User: What surface does this nanobody cover on its target, a DNA-binding response regulator from Methyloversatilis?
Target, possibly a single domain: MEKGAHRTRRPLLLVIEPDFMVRRTIALVARDLDIADVHETSGSDAAASLLATASYDGVLVCIDDRGYALIEQLRSGRTLCSARTPLAVTMSSCGVEDVQRLRDLGIDHVLLRPFKVKAVLQALQMLSRARVDNAV
Starting nanobody: EVQLAESGGGLVEPGGSLRLSCAASGRIFSLLFMGWGRQAPGKQRELVATITSDGSTSYVDSVKGRFTISRDNAKNTVYLQMNSLKPEDTAVYYCNAVFLTVGNRLIDSWGQGTQVTVSS

The predicted pose of the binder on its target:
């Protein structure tokens, strides 16, 4: 009599990663560990199409594949996602100009290549916690 | 936590030289670069010299050939040697360090600044 069956709604994340093996590994690990539901795509153009039709609790953006333009779209409120949607980025290098752009776009979670799968998982967990209601 | 402390500023005549020092304390886990920025009255702060963790340097055009950034790992200190100073170099100079935390957070840390005044 105490409680019915309840199901915690899992976060929905978008993972944008051009490397097929890395992208598939990230998505499978996220699902196997029950961290989040993951939509995956290989590039920012395909991601823009998904963002026009779905809202995500967090996005992992690849800067190397036109990621800055996508983040600007997200931050400007021109998608179904909140302009404050949690974001993390992957990138091959991060120089002086990148630091300024990331600051202006409100991004402070950065994974430099080559990155370990564990570091990506930690980023996914952070993206998921920003949305997840805390009963604790 | 990284703390940055600048010294070496002062008043100098045009054509003179100054050497700025920045002592870094605390733990820098994954350094991307260090540098010196400056802010003149009424202007935005601009980076003028950078040095990467592997020692590569870069300068803005207005200071190339006059300023030299260097690092002394034994003293955990970064320097800016400023030669052939011009009145246009008058500014507050800030030490900068950019690094990633263990949790992959980008930190852009700045010191308190030291005044450099070049007056005729």
């Amino acid at each position: 009599m105490e409680k019915g069956a309840h199901r915690t709604r899992r976060p929905l994340l978008l993972v944008i990663e051009p490397d097929f093996m890395v992208r598939r590994t990230i998505a499978l690990v996220a699902r196997d560990l029950d961290i989040a539901d993951v939509h995956e795509t290989s590039g920012s153009d395909a991601a823009a199409s998904l963002l026009a039709t779905a809202s995500y609790d967090g996005v992992l953006v690849c800067i190397d594949d036109r990621g800055y333009a996508l983040i600007e779209q997200l931050r400007s409120g021109r998608t179904l996602c909140s302009a404050r949607t949690p974001l993390a980025v992957t990138m091959s290098s991060c120089g002086v100009e990148d630091v300024q752009r990331l600051r202006d776009l409100g991004i402070d979670h950065v994974l430099l290549r080559p990155f370990k799968v564990k570091a990506v998982l930690q980023a996914l967990q952070m993206l998921s916690r920003a949305r997840v209601d805390n009963a604790v | 936590e990284v703390q940055l402390a600048e010294s070496g500023g002062g008043l100098v005549e045009p054509g003179g030289s100054l050497r700025l020092s920045c002592a870094a304390s605390g733990r820098i886990f994954s350094l991307l670069f260090m540098g010196w920025g400056r802010q003149a009255p009424g202007k935005q702060r601009e980076l003028v010299a950078t040095i990467t963790s592997d020692g590569s340097t870069s300068y803005v055009d207005s200071v190339k050939g006059r300023f030299t950034i260097s690092r002394d790992n034994a003293k955990n200190t970064v320097y800016l040697q400023m030669n052939s100073l011009k009145p246009e170099d008058t500014a507050v100079y800030y030490c900068n360090a950019v690094f990633l935390t263990v949790g992959n957070r980008l930190i852009d840390s700045w010191g308190q600044g030291t005044q450099v005044t070049v007056s005729s």

Expert: It covers a helix bearing target Val96, Val99 and Arg103, and the neighbouring loop and strand from Asp108 to Leu112. The binder's CDR1 and CDR2 meet the helix, while CDR3 also runs along the strand. Both chains are numbered sequentially, without an antibody scheme. All structures and binding changes here are computational predictions, not observations.

User: What does Ser30→Asp in the binder's CDR1 do?

Expert: Predicted binding is essentially unchanged. Neither residue holds a steady contact with the target. Binder Asn104 gains a hydrogen bond to the backbone of target Ala119, but the parent sequence stays as it is.

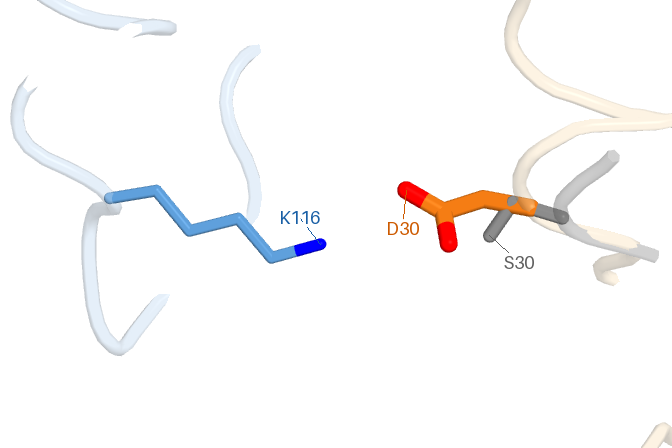
Ser30→Asp with target Lys116, showing the old side chain in gray, the new in orange and target residues in blue. These views use one predicted model apiece and draw its polar contacts as dashes; only those that persist from model to model count as bonds in the text.

User: And Leu32→Ile, in the same loop?

Expert: It is predicted to boost binding and enters the parent sequence. Both side chains rest against target Cys94, and binder Phe33 loses its contact with target Gly95, so the contacts don't explain the gain.

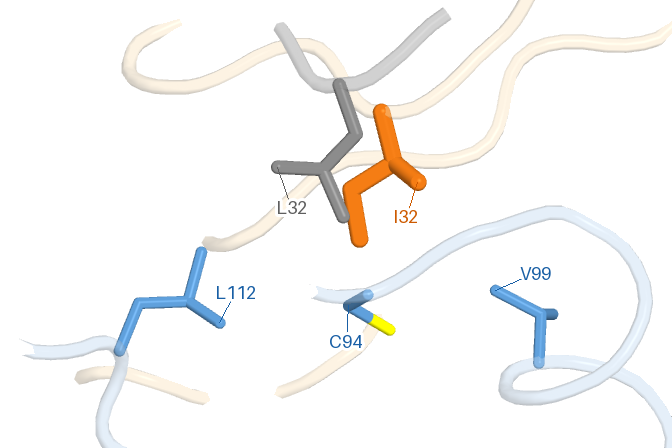
Leu32→Ile with target Cys94, Val99 and Leu112.

User: What about Ser30→Asp together with Val102→Leu and Asn104→Gly in CDR3?

Expert: This variant ranks better, and all three changes are kept. Asp30 now forms a salt bridge with target Lys116. Where Val102 grazed target Gln122, the longer leucine lies against target Lys116 and Lys118. Gly104 gives up asparagine's hydrogen bond to target Gln122 but keeps the backbone bond to target Val110. Aspartate alone made no difference earlier, so the CDR3 changes probably contribute, though neither is isolated.

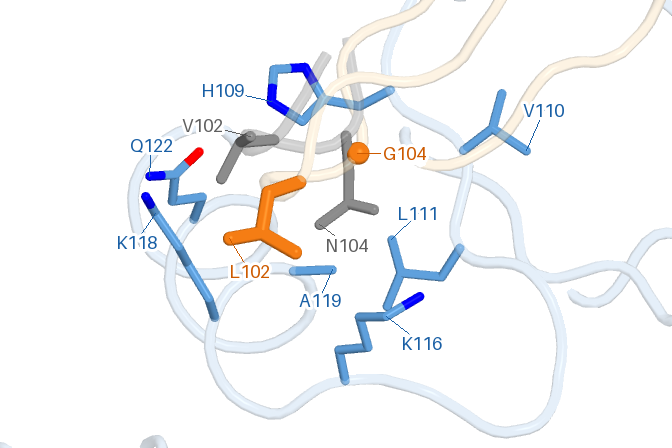
Asn104→Gly and Val102→Leu with target Val110, Lys116, Lys118 and Gln122.

User: Next, the binder's Gly103→Leu, Gly104→His and Asp108→Tyr?

Expert: That is a large predicted loss, with no reliable placement on the target. In the parent sequence, the glycines lie beside target His109 and Val110, and binder Asp108 forms a salt bridge with target Arg103. Crowding and lost charge pairing are both plausible causes.

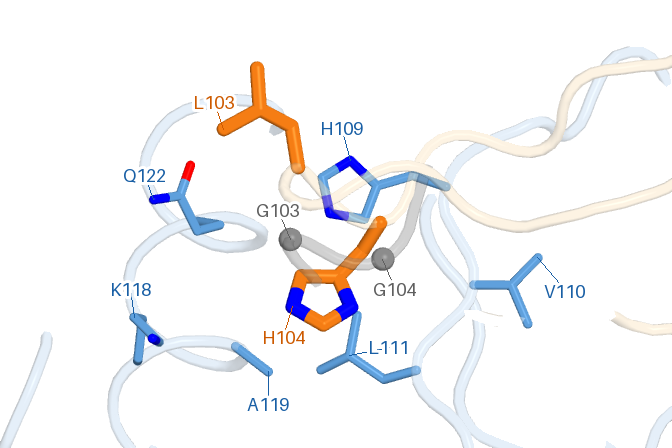
Gly104→His and Gly103→Leu with target His109, Val110, Ala119 and Gln122.

User: And Gly104→Tyr with Asp108→His?

Expert: It ranks far worse, and its binding position is uncertain. Sparing binder Gly103 is not enough: a ring still replaces the glycine bonded to target Val110, and the acid facing target Arg103 is still gone.

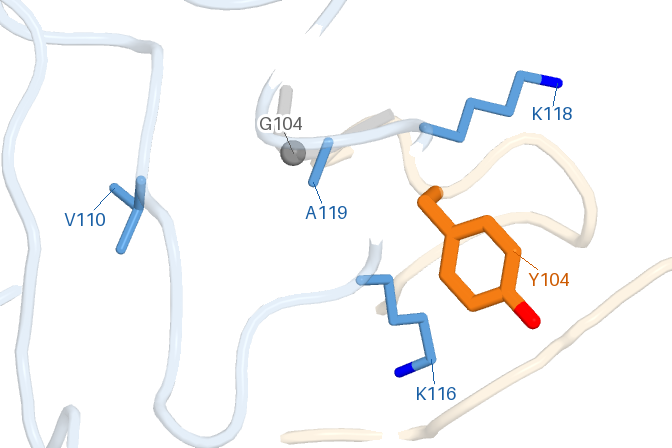
Gly104→Tyr, laid onto the earlier design's pose, with target Val110, Lys116, Lys118 and Ala119.

User: Back in CDR1, how do Phe29→Thr and Phe33→Tyr fare?

Expert: Predicted binding is improved, and both join the parent sequence. Position 29 has no lasting target contact before or after, and Tyr33 covers target Val96 and Val99 as phenylalanine did. The contacts don't reveal which change helps.

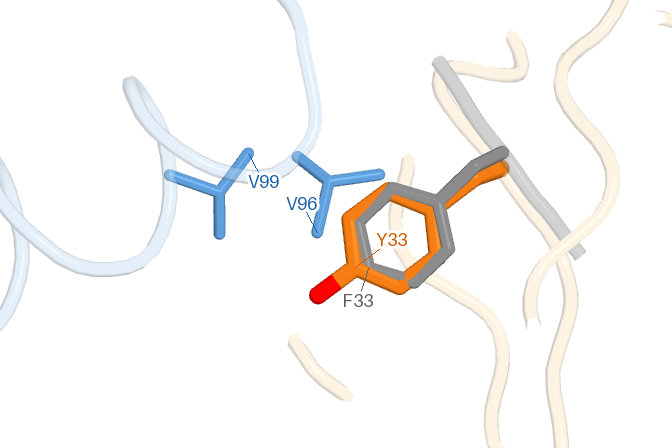
Phe33→Tyr with target Val96 and Val99.

User: What happens with Tyr33→Arg?

Expert: It is a far poorer predicted binder, with no dependable bound arrangement. A flexible, charged side chain is probably a bad substitute for a ring lying on the target's two nonpolar valines.

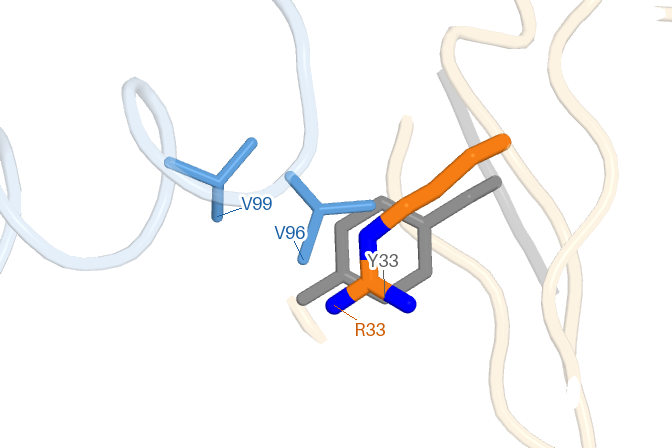
Tyr33→Arg with target Val96 and Val99.

User: How about Leu106→Arg, Ile107→Leu and Asp108→Lys in CDR3?

Expert: Predicted binding is sharply reduced, and the complex cannot be modelled with confidence. Leu106 had nestled against target Val99, Arg103 and Asp108, while Ile107 only brushed that arginine. Two new positive charges near target Arg103 may repel it, with one also replacing its salt-bridge partner.

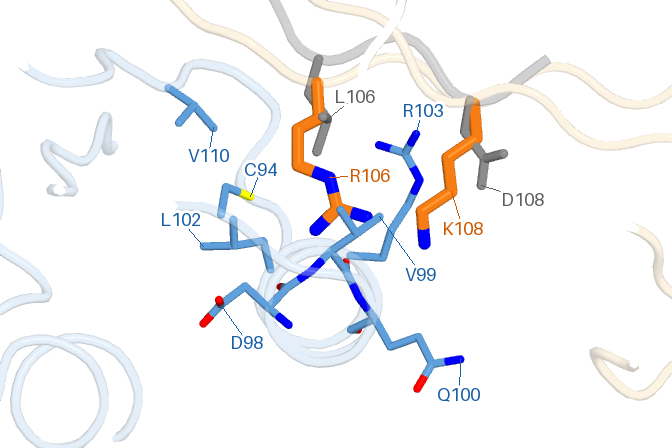
Leu106→Arg and Asp108→Lys, laid onto the earlier design's pose, with target Val99, Leu102 and Arg103.

User: And Ile32→Phe in CDR1?

Expert: It ranks far worse. Isoleucine touches target Cys94, Gly95 and Val99 in the parent sequence. The ring trades Gly95 for target Leu112, and binder Leu106 loses contact with target Val99. Its bulk may disturb the neighbouring packing.

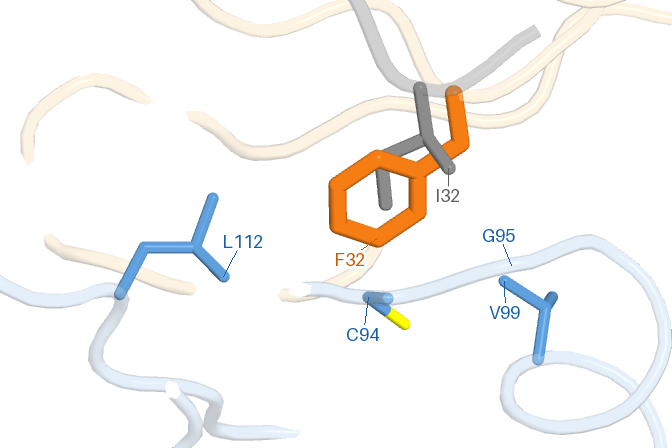
Ile32→Phe with target Cys94, Gly95, Val99 and Leu112.

User: What do Leu100→Arg, Leu102→Ile and Asp108→Glu do in CDR3?

Expert: They are predicted to diminish binding greatly, leaving no trustworthy pose. Leu100 had sat on target Val110 and Leu112, a nonpolar patch that seems ill suited to arginine. Binder Leu102 only skims target Lys118 and Ala119 in this parent sequence, and glutamate preserves the charge facing target Arg103, but neither change can be cleared.

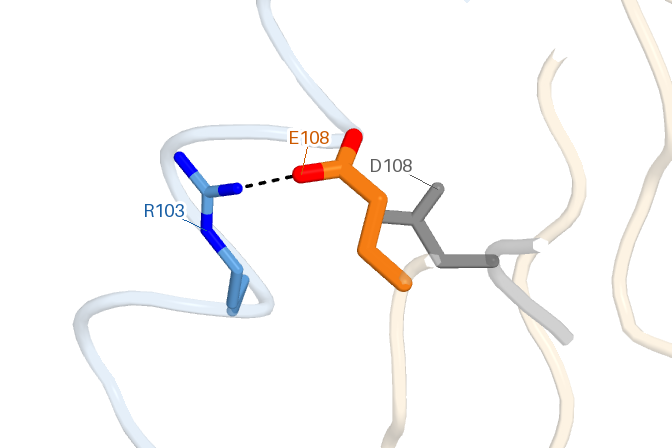
Asp108→Glu with target Arg103.

User: And Tyr33→Ala?

Expert: The result is a large predicted loss. Alanine hardly reaches target Val96 and leaves Val99, which binder Ile32 also loses. A salt bridge gained between binder Arg105 and target Asp108 does not compensate, suggesting that the ring's coverage matters.

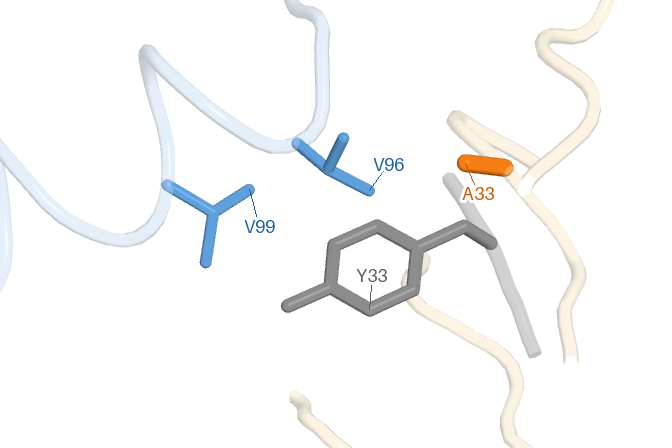
Tyr33→Ala with target Val96 and Val99.

User: What about Ser58→Lys in CDR2?

Expert: It ranks about the same and is not kept. Serine makes no steady contact, and lysine only grazes target Glu97, without a salt bridge despite their opposite charges.

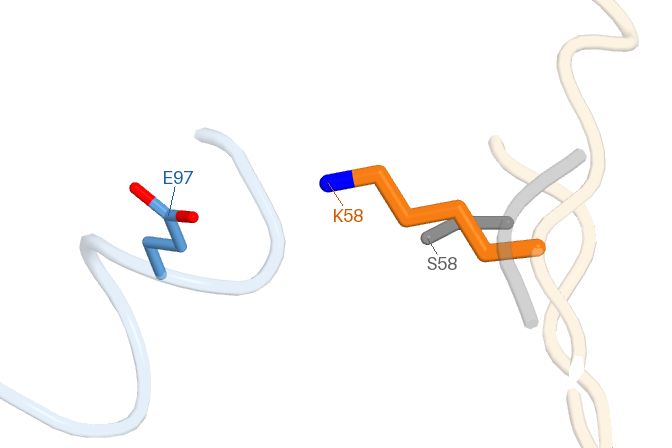
Ser58→Lys with target Glu97.

User: How do Leu102→Asn and Leu106→Phe in CDR3 compare?

Expert: This is a poorer predicted binder. Asn102 adds hydrogen bonds to target Lys116 and the Ala119 backbone. Phe106 keeps its contacts with target Val99 and Asp108 but loses Arg103. The ring may fit less well, though either change could be responsible.

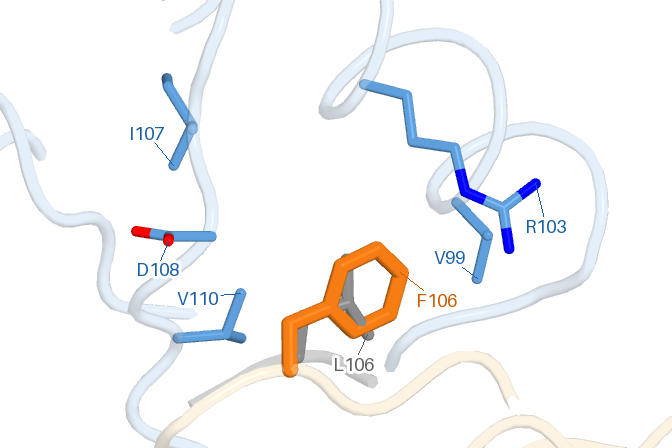
Leu106→Phe with target Val99, Arg103 and Asp108.

User: And the binder's Leu102→Glu, Leu106→Met and Asp108→Phe?

Expert: Predicted binding is reduced. Glu102 gains a salt bridge with target Lys118, but Met106 loses contact with target Arg103. Phe108 lies against target Val99 and Arg103 without aspartate's charge pairing. The new salt bridge apparently cannot offset the losses.

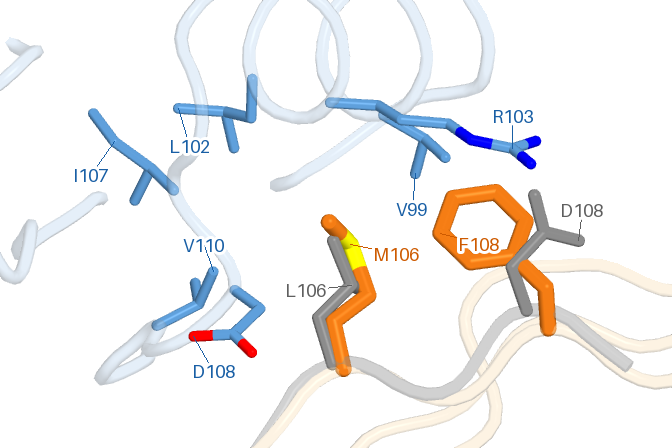
Leu106→Met and Asp108→Phe with target Val99, Arg103 and Asp108.

User: What of the binder's Tyr33→Met, Ile107→Asp and Asp108→Tyr?

Expert: The variant ranks far worse and has no convincing placement. It removes both the ring over the target's valines and the acid paired with target Arg103. An aspartate one position earlier does not rescue it.

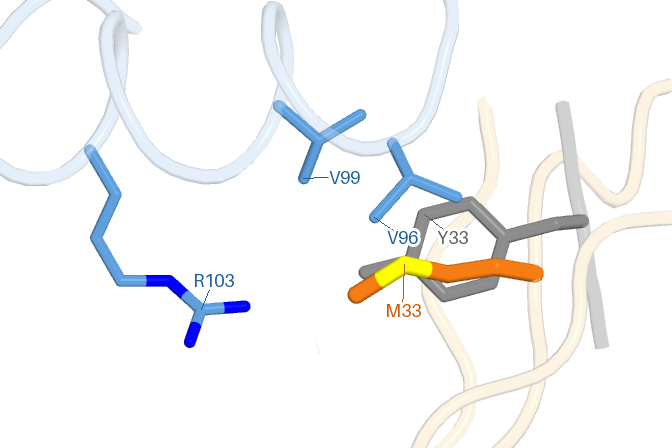
Tyr33→Met with target Val96, Val99 and Arg103.

User: And Arg105→Leu in CDR3?

Expert: Predicted binding is about unchanged, so the parent sequence stands. Arginine only lightly touches target Asp108 and His109, while leucine rests on that aspartate. The positive charge seems dispensable.

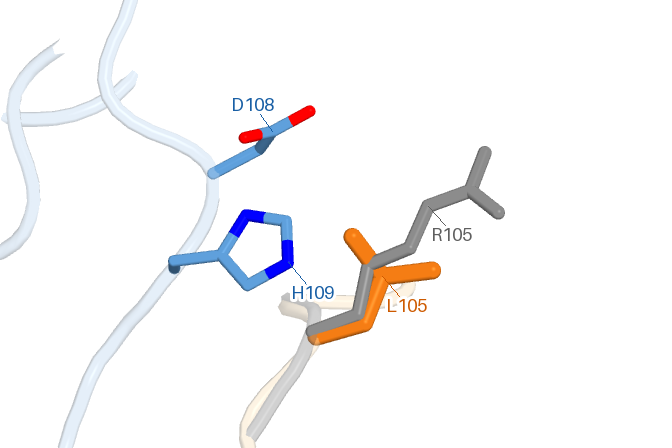
Arg105→Leu with target Asp108 and His109.

User: What about Thr50→Val in CDR2 with Val98→Ala in CDR3?

Expert: They rank about level with the parent sequence and are not adopted. Position 50 still meets target Val96, and position 98 still meets target Val99, so small nonpolar side chains appear adequate.

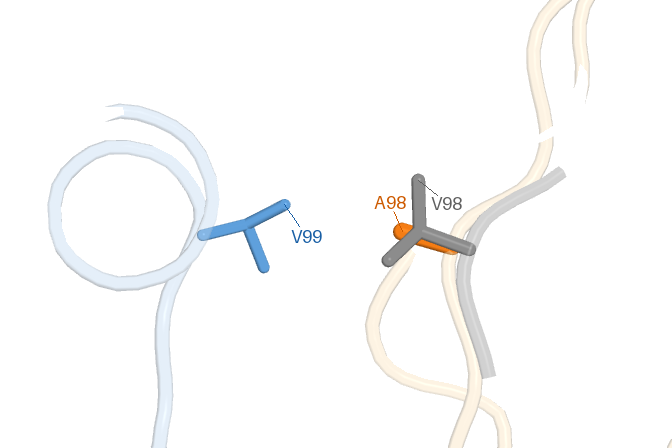
Val98→Ala with target Val99.

User: And the binder's Gly104→Ser, Ile107→Glu and Asp108→Tyr?

Expert: That is a predicted loss. Ser104 keeps the backbone bond to target Val110, but binder Gly103 loses its bond to target His109. Glu107 makes no steady contact, and Tyr108 touches target Val99 and Arg103 without a salt bridge. The altered loop packing and the missing charge pair may both contribute.

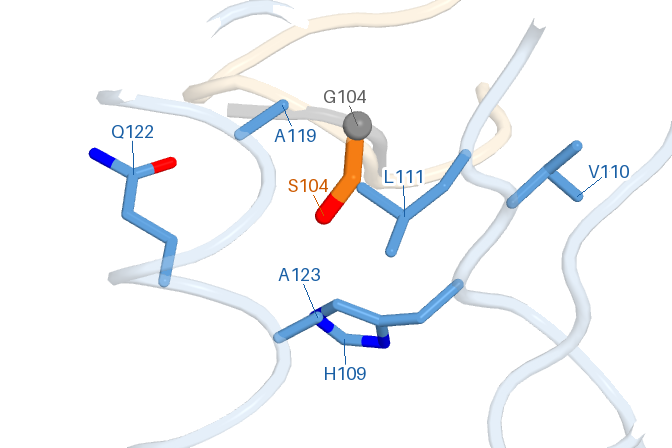
Gly104→Ser with target His109, Val110, Ala119 and Gln122.

User: Which design comes out best overall?

Expert: The one carrying Phe29→Thr, Ser30→Asp, Leu32→Ile, Phe33→Tyr, Val102→Leu and Asn104→Gly. It is a far better predicted binder than the start, with a moderately confident interface.
Its sequence: EVQLAESGGGLVEPGGSLRLSCAASGRITDLIYMGWGRQAPGKQRELVATITSDGSTSYVDSVKGRFTISRDNAKNTVYLQMNSLKPEDTAVYYCNAVFLTLGGRLIDSWGQGTQVTVSS

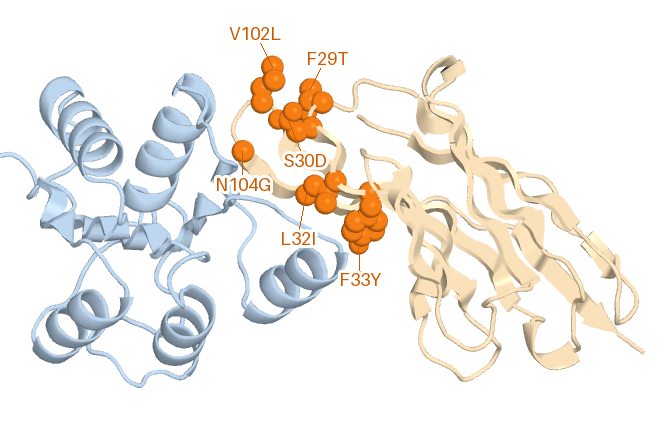
The final complex, with the target pale blue, the binder pale orange and side chains that differ from the start as orange spheres.

User: What does this target want from a binder?

Expert: The predictions favor nonpolar coverage of target Cys94, Val96 and Val99, using a compact isoleucine at binder position 32 and an aromatic ring at 33, supported by small residues at 50 and 98. They favor leucines at binder 100, over target Val110 and Leu112, and at 106, over target Val99 and Arg103. Binder Gly103 and Gly104 hydrogen-bond along the target strand, while binder Asp30 and Asp108 pair with target Lys116 and Arg103.

The clearest things to avoid are phenylalanine at binder 32 and arginine or alanine at 33. Replacing the binder's glycines, Leu100, Leu106 or Asp108 also looks unfavorable, although that evidence comes only from combined changes.